Tuning a minibinder against a DUF4286 protein

Our target is a DUF4286 domain-containing protein from Bacteroidota: MLILNVTSKVAHRIEQEWKAWTKDVWIPRMLATGFFGEFRFCKLRENDDEEGRMYVVQMYCDSEENYQTFLNEYDELIRQEAYARFGDAFIAFRTVMETLH

We start from this 94-residue minibinder: MKTFRELFLERLKEQAKKYGFTLTSENGDESVSFKKETKKGIIELTVFFKTPNEAENPVGPPLFKAKDEEDLEEKAKATADTILRIAMSIIALN

In silico complex, binder last:
Amino acid sequence: MLILNVTSKVAHRIEQEWKAWTKDVWIPRMLATGFFGEFRFCKLRENDDEEGRMYVVQMYCDSEENYQTFLNEYDELIRQEAYARFGDAFIAFRTVMETLH
Amino acid sequence: MKTFRELFLERLKEQAKKYGFTLTSENGDESVSFKKETKKGIIELTVFFKTPNEAENPVGPPLFKAKDEEDLEEKAKATADTILRIAMSIIALN
Repeated sequence: MLILNVTSKVAHRIEQEWKAWTKDVWIPRMLATGFFGEFRFCKLRENDDEEGRMYVVQMYCDSEENYQTFLNEYDELIRQEAYARFGDAFIAFRTVMETLH
Repeated sequence: MKTFRELFLERLKEQAKKYGFTLTSENGDESVSFKKETKKGIIELTVFFKTPNEAENPVGPPLFKAKDEEDLEEKAKATADTILRIAMSIIALN
């Protein structure tokens, strides 16, 4: 199983709007692709600072082939939607992992 | 004068190497990717960030706004260090 882990640092001024959008728009869009069957949405407890707050979304995909199709067909469009809405008030990075059991 | 992005990327590459990551791609102003092989598998780290015209704003984007050039360098480096530390923590959890 593959885990797409997206970590975001989000400026305090957009935090509530970003959380609502992530929960009500972005995660449902990812699920609607059919390539992810499960998710986790978490706040990082130890990384708050004066500039922003850290959040993690994990999306779970059961095949490499499906994950590659997602990257080729959906990823850029969905990612650009966040940039269009929130501009430079957040930064995100992804860590792709494979479960071993 | 270097921008936030330039200072950030320099530090990110430096720190990634120290954690055993290998740079795999660099897509202009939009992203940079690394890979690390571990006993538990392959880990891919891709950093995306939207930067408005940073060359015209030496204090950096609003999220990382700096007071002066020294503060800009400090913020850029701290951001890169934080990204790698969190990535390594996530890896340790899996």

The site is mostly beta sheet. The binder's third strand pairs with the target's strand from Ala92 to Val96, its second helix lies over the target's Phe93 and Met97, and a binder loop reaches the target's Ala11 and Ile91. Every structure and binding effect here is computed, and none is measured in a laboratory. Each step makes replacements in the parent sequence, meaning the best binder so far.

We begin with Ile83 to Asp, for which we'd expect weaker binding than the parent's. Ile83, in the second helix, rests on the target's Phe93, and the variant has no reliable docked position. A charged carboxylate is presumably a poor partner for that greasy ring.

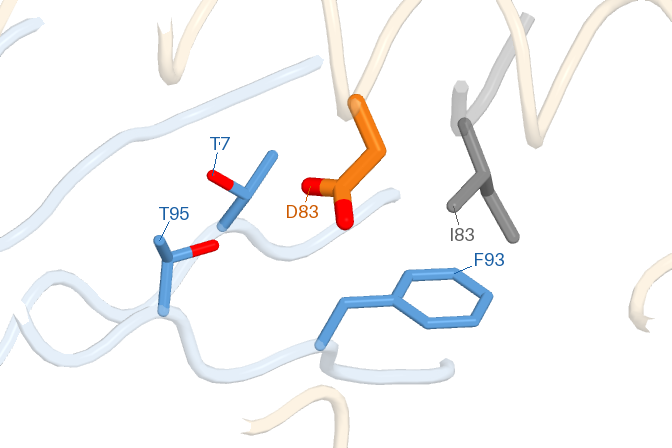
Ile83 to Asp beside the target's Thr7, Phe93 and Thr95, with the old side chain gray, the new one orange and target residues blue. Only one of the repeated predictions is pictured each time, with dashes for its possible hydrogen bonds; the text goes by what most predictions agree on, which may be fewer bonds.

Once Phe4 goes to Pro, the binder is predicted to bind much as before. Neither residue, in the first helix, keeps contact with the target. The binder's Phe64 leaves the target's Lys9 and Ile91 at no evident cost.

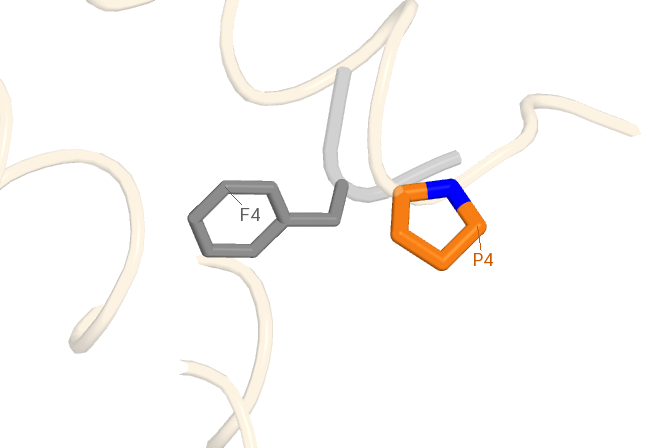
Phe4 to Pro, with no target residue near enough to draw.

Next is Ile42 to Lys, probably indistinguishable from the parent in predicted binding. Ile42, early in the third strand, only grazes the target's Val96, and lysine finds no lasting partner.

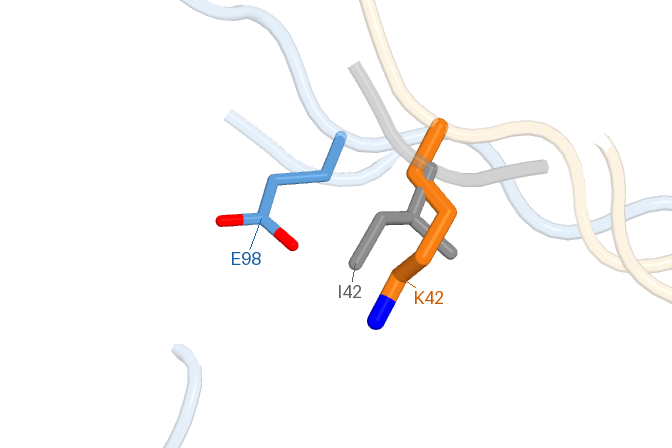
Ile42 to Lys near the target's Glu98.

Grafting Lys50 to Arg and Asn94 to Met onto the parent leaves its modelled grip about the same. Lys50, in a loop, lies against the target's Gly87, which arginine merely brushes. At the binder's tip, methionine settles on the target's Met97, which asparagine hardly reaches. The effects may be small or may cancel.

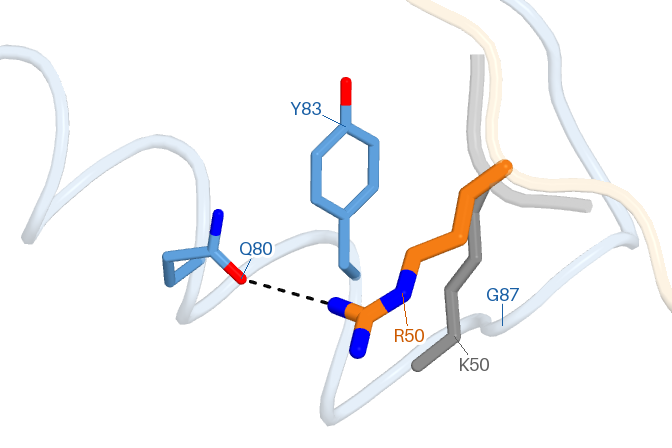
Lys50 to Arg near the target's Gln80, Tyr83 and Gly87.

With Leu45 to Trp and Asn94 to Thr, the computed bond is weaker than the parent's. Leu45, in the third strand, sits on the target's Phe93, and the variant has no convincing placement. Tryptophan may be too bulky there, though we can't separate the two replacements.

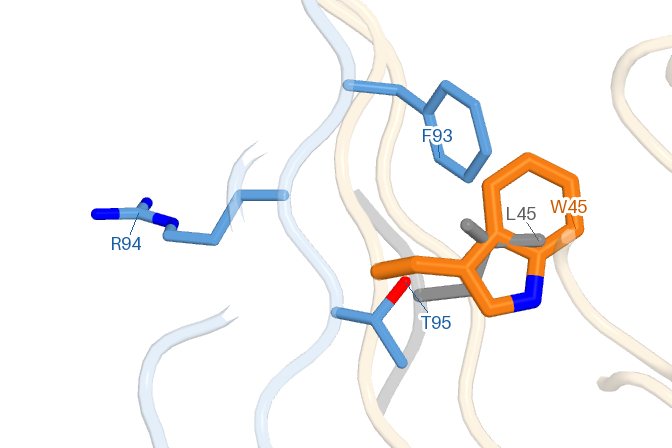
Leu45 to Trp beside the target's Phe93, Arg94 and Thr95.

Let's talk about Leu63 to Ala with Phe64 to Arg. Predicted binding hardly changes. Both loop positions let go of the target, giving up packing that includes its Lys9, Ala11 and Ile91. Meanwhile the binder's Val59 finds the target's Ile91, and the binder's own Ile91 finds the target's Thr95, which may compensate.

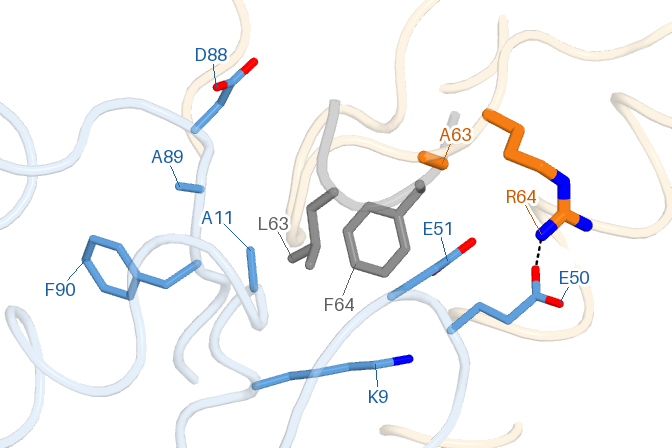
Leu63 to Ala and Phe64 to Arg near the target's Lys9, Ala11, Glu51 and Asp88 to Phe90.

For Asn94 to Leu, we'd expect binding on par with the parent's. Like methionine, leucine leans on the target's Met97, but extra nonpolar contact at the chain's end seems to buy little.

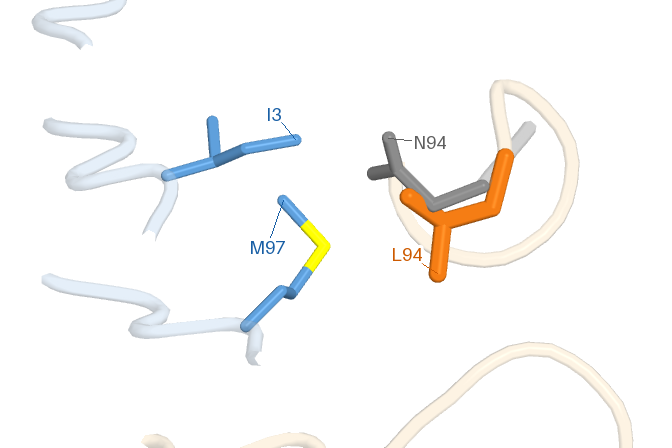
Asn94 to Leu beside the target's Ile3 and Met97.

Once Phe48 goes to Gln, the binder is predicted to hold more loosely. Phe48 lies against the target's Arg79 and Arg94 while its backbone hydrogen-bonds to the target's Ala92. The variant can't be placed with confidence. An aromatic face suits arginine's flat, charged group, and glutamine probably can't anchor this end of the strand as well.

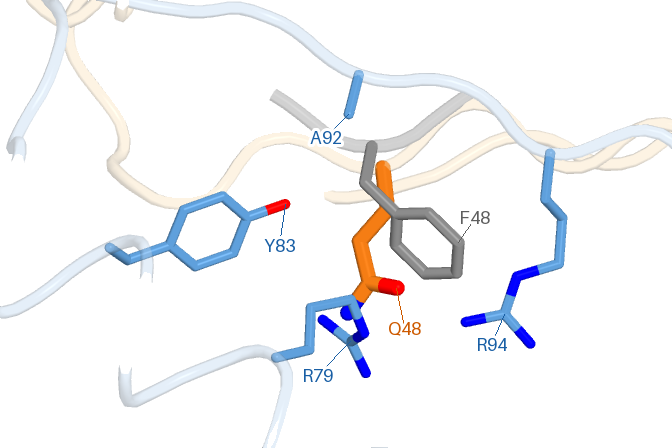
Phe48 to Gln, laid onto the parent's pose, beside the target's Arg79, Tyr83, Ala92 and Arg94.

Now take Gly41 to Phe, predicted to be far tighter than the parent. Glycine, at the start of the third strand, has no stable contact. The new ring lies on the target's Met97 and Thr99, and the binder's Lys40 gains a backbone hydrogen bond to the target's Leu100. Covering that surface plausibly secures a longer strand pairing, outweighing some lost loop contacts. Phe41 joins the parent sequence.

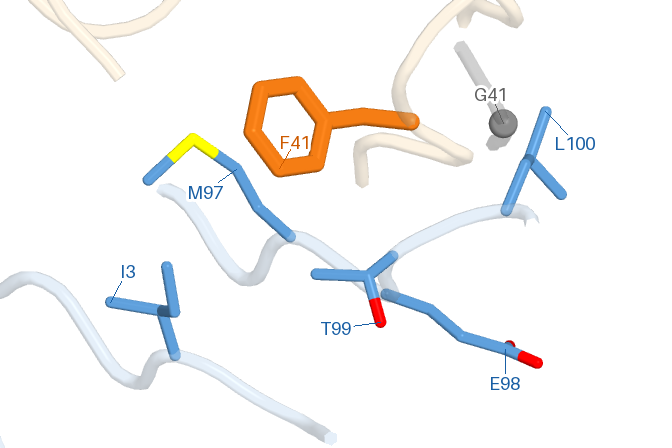
Gly41 to Phe beside the target's Ile3 and Met97 to Leu100.

Grafting on Leu45 to Val and Leu63 to Ile loosens the modelled grip greatly. Valine leaves the target's Phe93 for its Thr95, while isoleucine in the loop keeps the target's Ala11 and Glu51 and spreads toward its Lys9 and Ala89. Losing cover on Phe93 is my suspect, since both variants at position 45 fare worse, but neither isolates it.

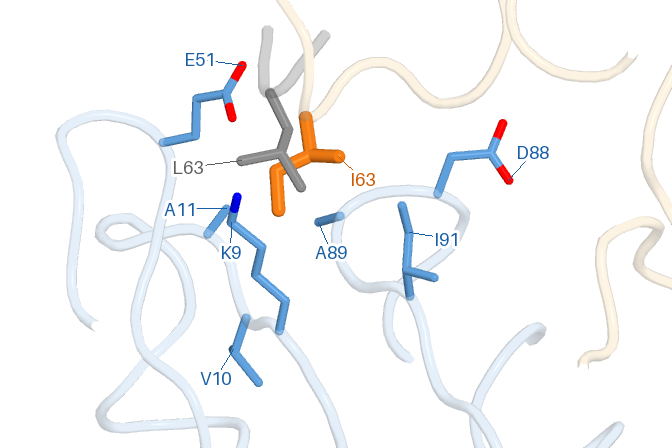
Leu63 to Ile near the target's Lys9 to Ala11, Glu51, Asp88, Ala89 and Ile91.

We return to Ile42 to Lys, and in this variant the computed bond is stronger than the parent's. With Phe41 present, either residue pairs its backbone with the target's Glu98 and rests against its Glu98 and Leu100. A positive charge may suit the glutamate, though no salt bridge appears. The binder's Leu63 and Phe64 also regain the target's Phe90 and Lys9, respectively. We keep Lys42, and learn that a replacement's value can depend on its neighbours.

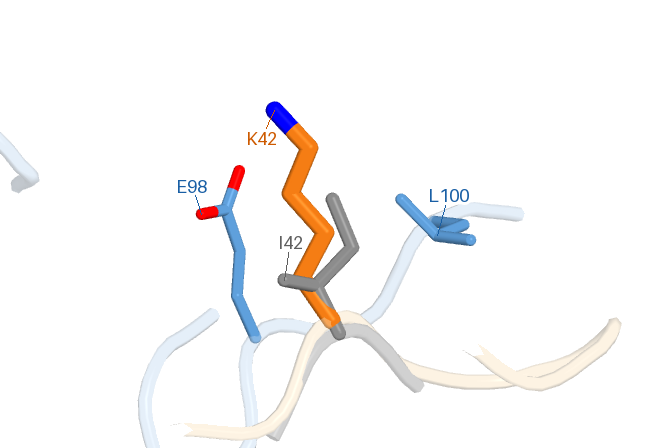
Ile42 to Lys beside the target's Glu98 and Leu100.

Let's talk about Pro62 to Phe with Ile86 to Val. The pair helps predicted binding. In the loop, proline's contact with the target's Asp88 gives way to a ring on the target's Ile91, which the binder's Phe64 vacates. In the helix, valine releases the target's Leu44 but keeps its Met54 and Phe93. The binder's Phe41 also reaches the target's Ile3. The nonpolar fit may be better, but neither replacement gets sole credit. Both go forward.

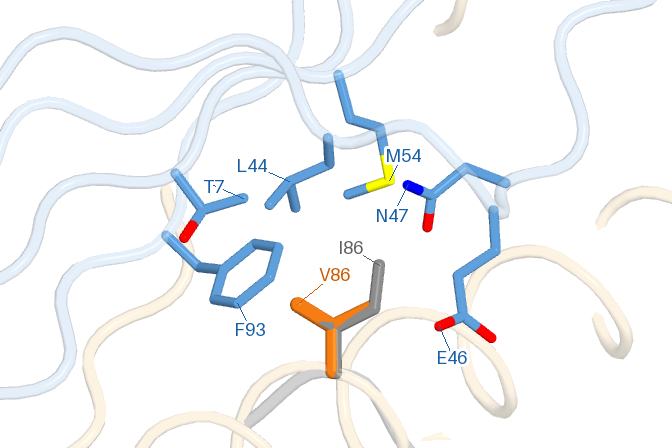
Ile86 to Val near the target's Thr7, Leu44, Glu46, Asn47, Met54 and Phe93.

For Lys50 to Val, we'd expect weaker binding than the parent's. Valine presses on the target's Tyr83, which lysine now only skims. However, the binder's Phe48 loses its backbone bond to the target's Ala92, and its Val47 and Ile90 leave the target's Phe93 and Met97. The local gain seems to pull the main interface out of line.

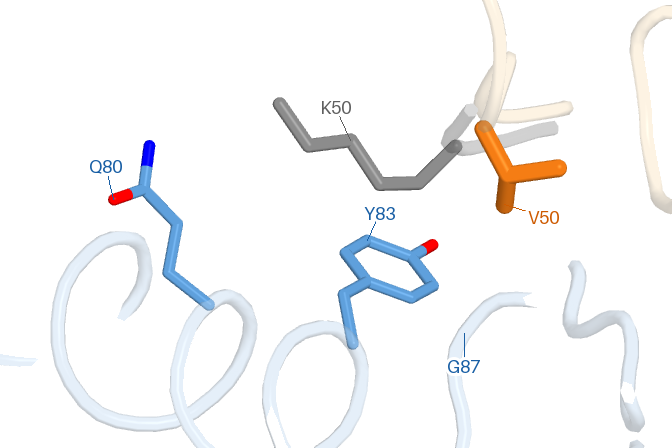
Lys50 to Val near the target's Gln80, Tyr83 and Gly87.

Once Ile43 goes to Val, predicted binding stays about level. Isoleucine, in the third strand, lightly touches the target's Thr95 to Met97, and valine rests on that Met97. Both are branched, nonpolar residues well suited to strands.

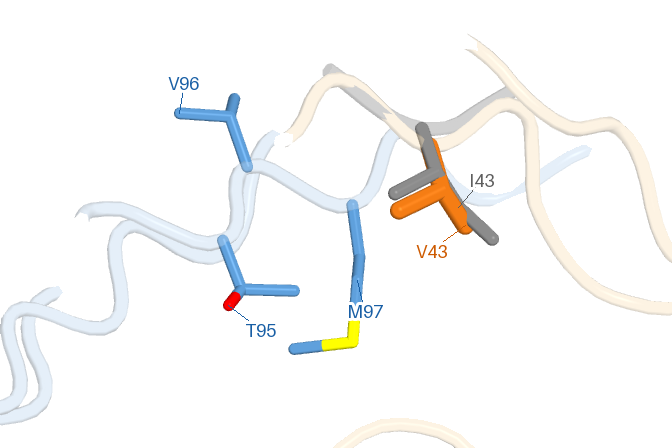
Ile43 to Val beside the target's Thr95, Val96 and Met97.

Then comes Ile43 to Ala, predicted to be far looser than the parent. Alanine just grazes the target's Val96. Isoleucine's light contacts don't explain so large a drop, so perhaps a branched side chain here supports the binder's own strand and core.

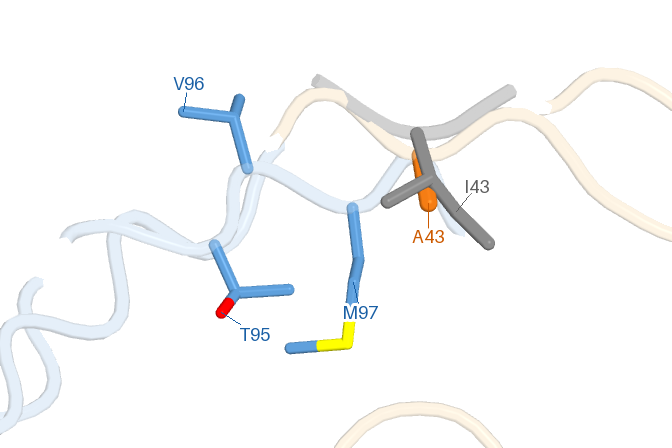
Ile43 to Ala beside the target's Thr95, Val96 and Met97.

Grafting on Thr82 to Glu leaves the modelled grip essentially unchanged. Threonine, in the second helix, brushes the target's Asn47 and Met54. Glutamate lies on that Met54 and makes a salt bridge with the target's Lys9, but also approaches its Asp49. Attraction and repulsion may cancel.

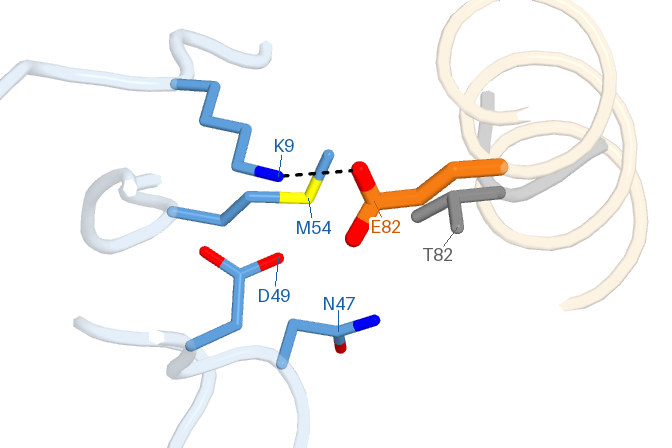
Thr82 to Glu near the target's Lys9, Asn47, Asp49 and Met54.

The best design overall carries Phe41, Lys42, Phe62 and Val86, and is predicted to bind far better than the starting one: MKTFRELFLERLKEQAKKYGFTLTSENGDESVSFKKETKKFKIELTVFFKTPNEAENPVGPFLFKAKDEEDLEEKAKATADTILRVAMSIIALN

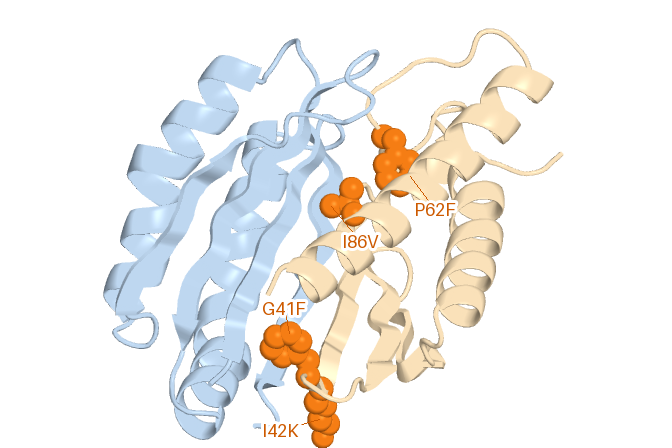
The final complex, with the target pale blue, the binder pale orange and side chains that differ from the start as orange spheres.

So what does this target want? The predictions favor a long strand pairing, with binder residues 40 to 48 running along the target's Leu100 to Ala92. They favor an aromatic ring at each end, Phe41 over the target's Ile3, Met97 and Thr99, and Phe48 against its Arg79 and Arg94. Between them, the binder's Leu45, Val47, Ile83 and Val86 give the target's Phe93 a nonpolar cover. Binder position 43 does best with isoleucine or valine, and 42 with lysine once Phe41 is present. Phe62, on the target's Ile91, is favored in company with Val86.

The predictions argue against burying charge at binder position 83, losing the ring at 48, trimming 43 to alanine and, less certainly, resizing Leu45. Extra contacts at 50, 82 or 94 bring no predicted gain, and it is best to avoid any that cost the strand pairing.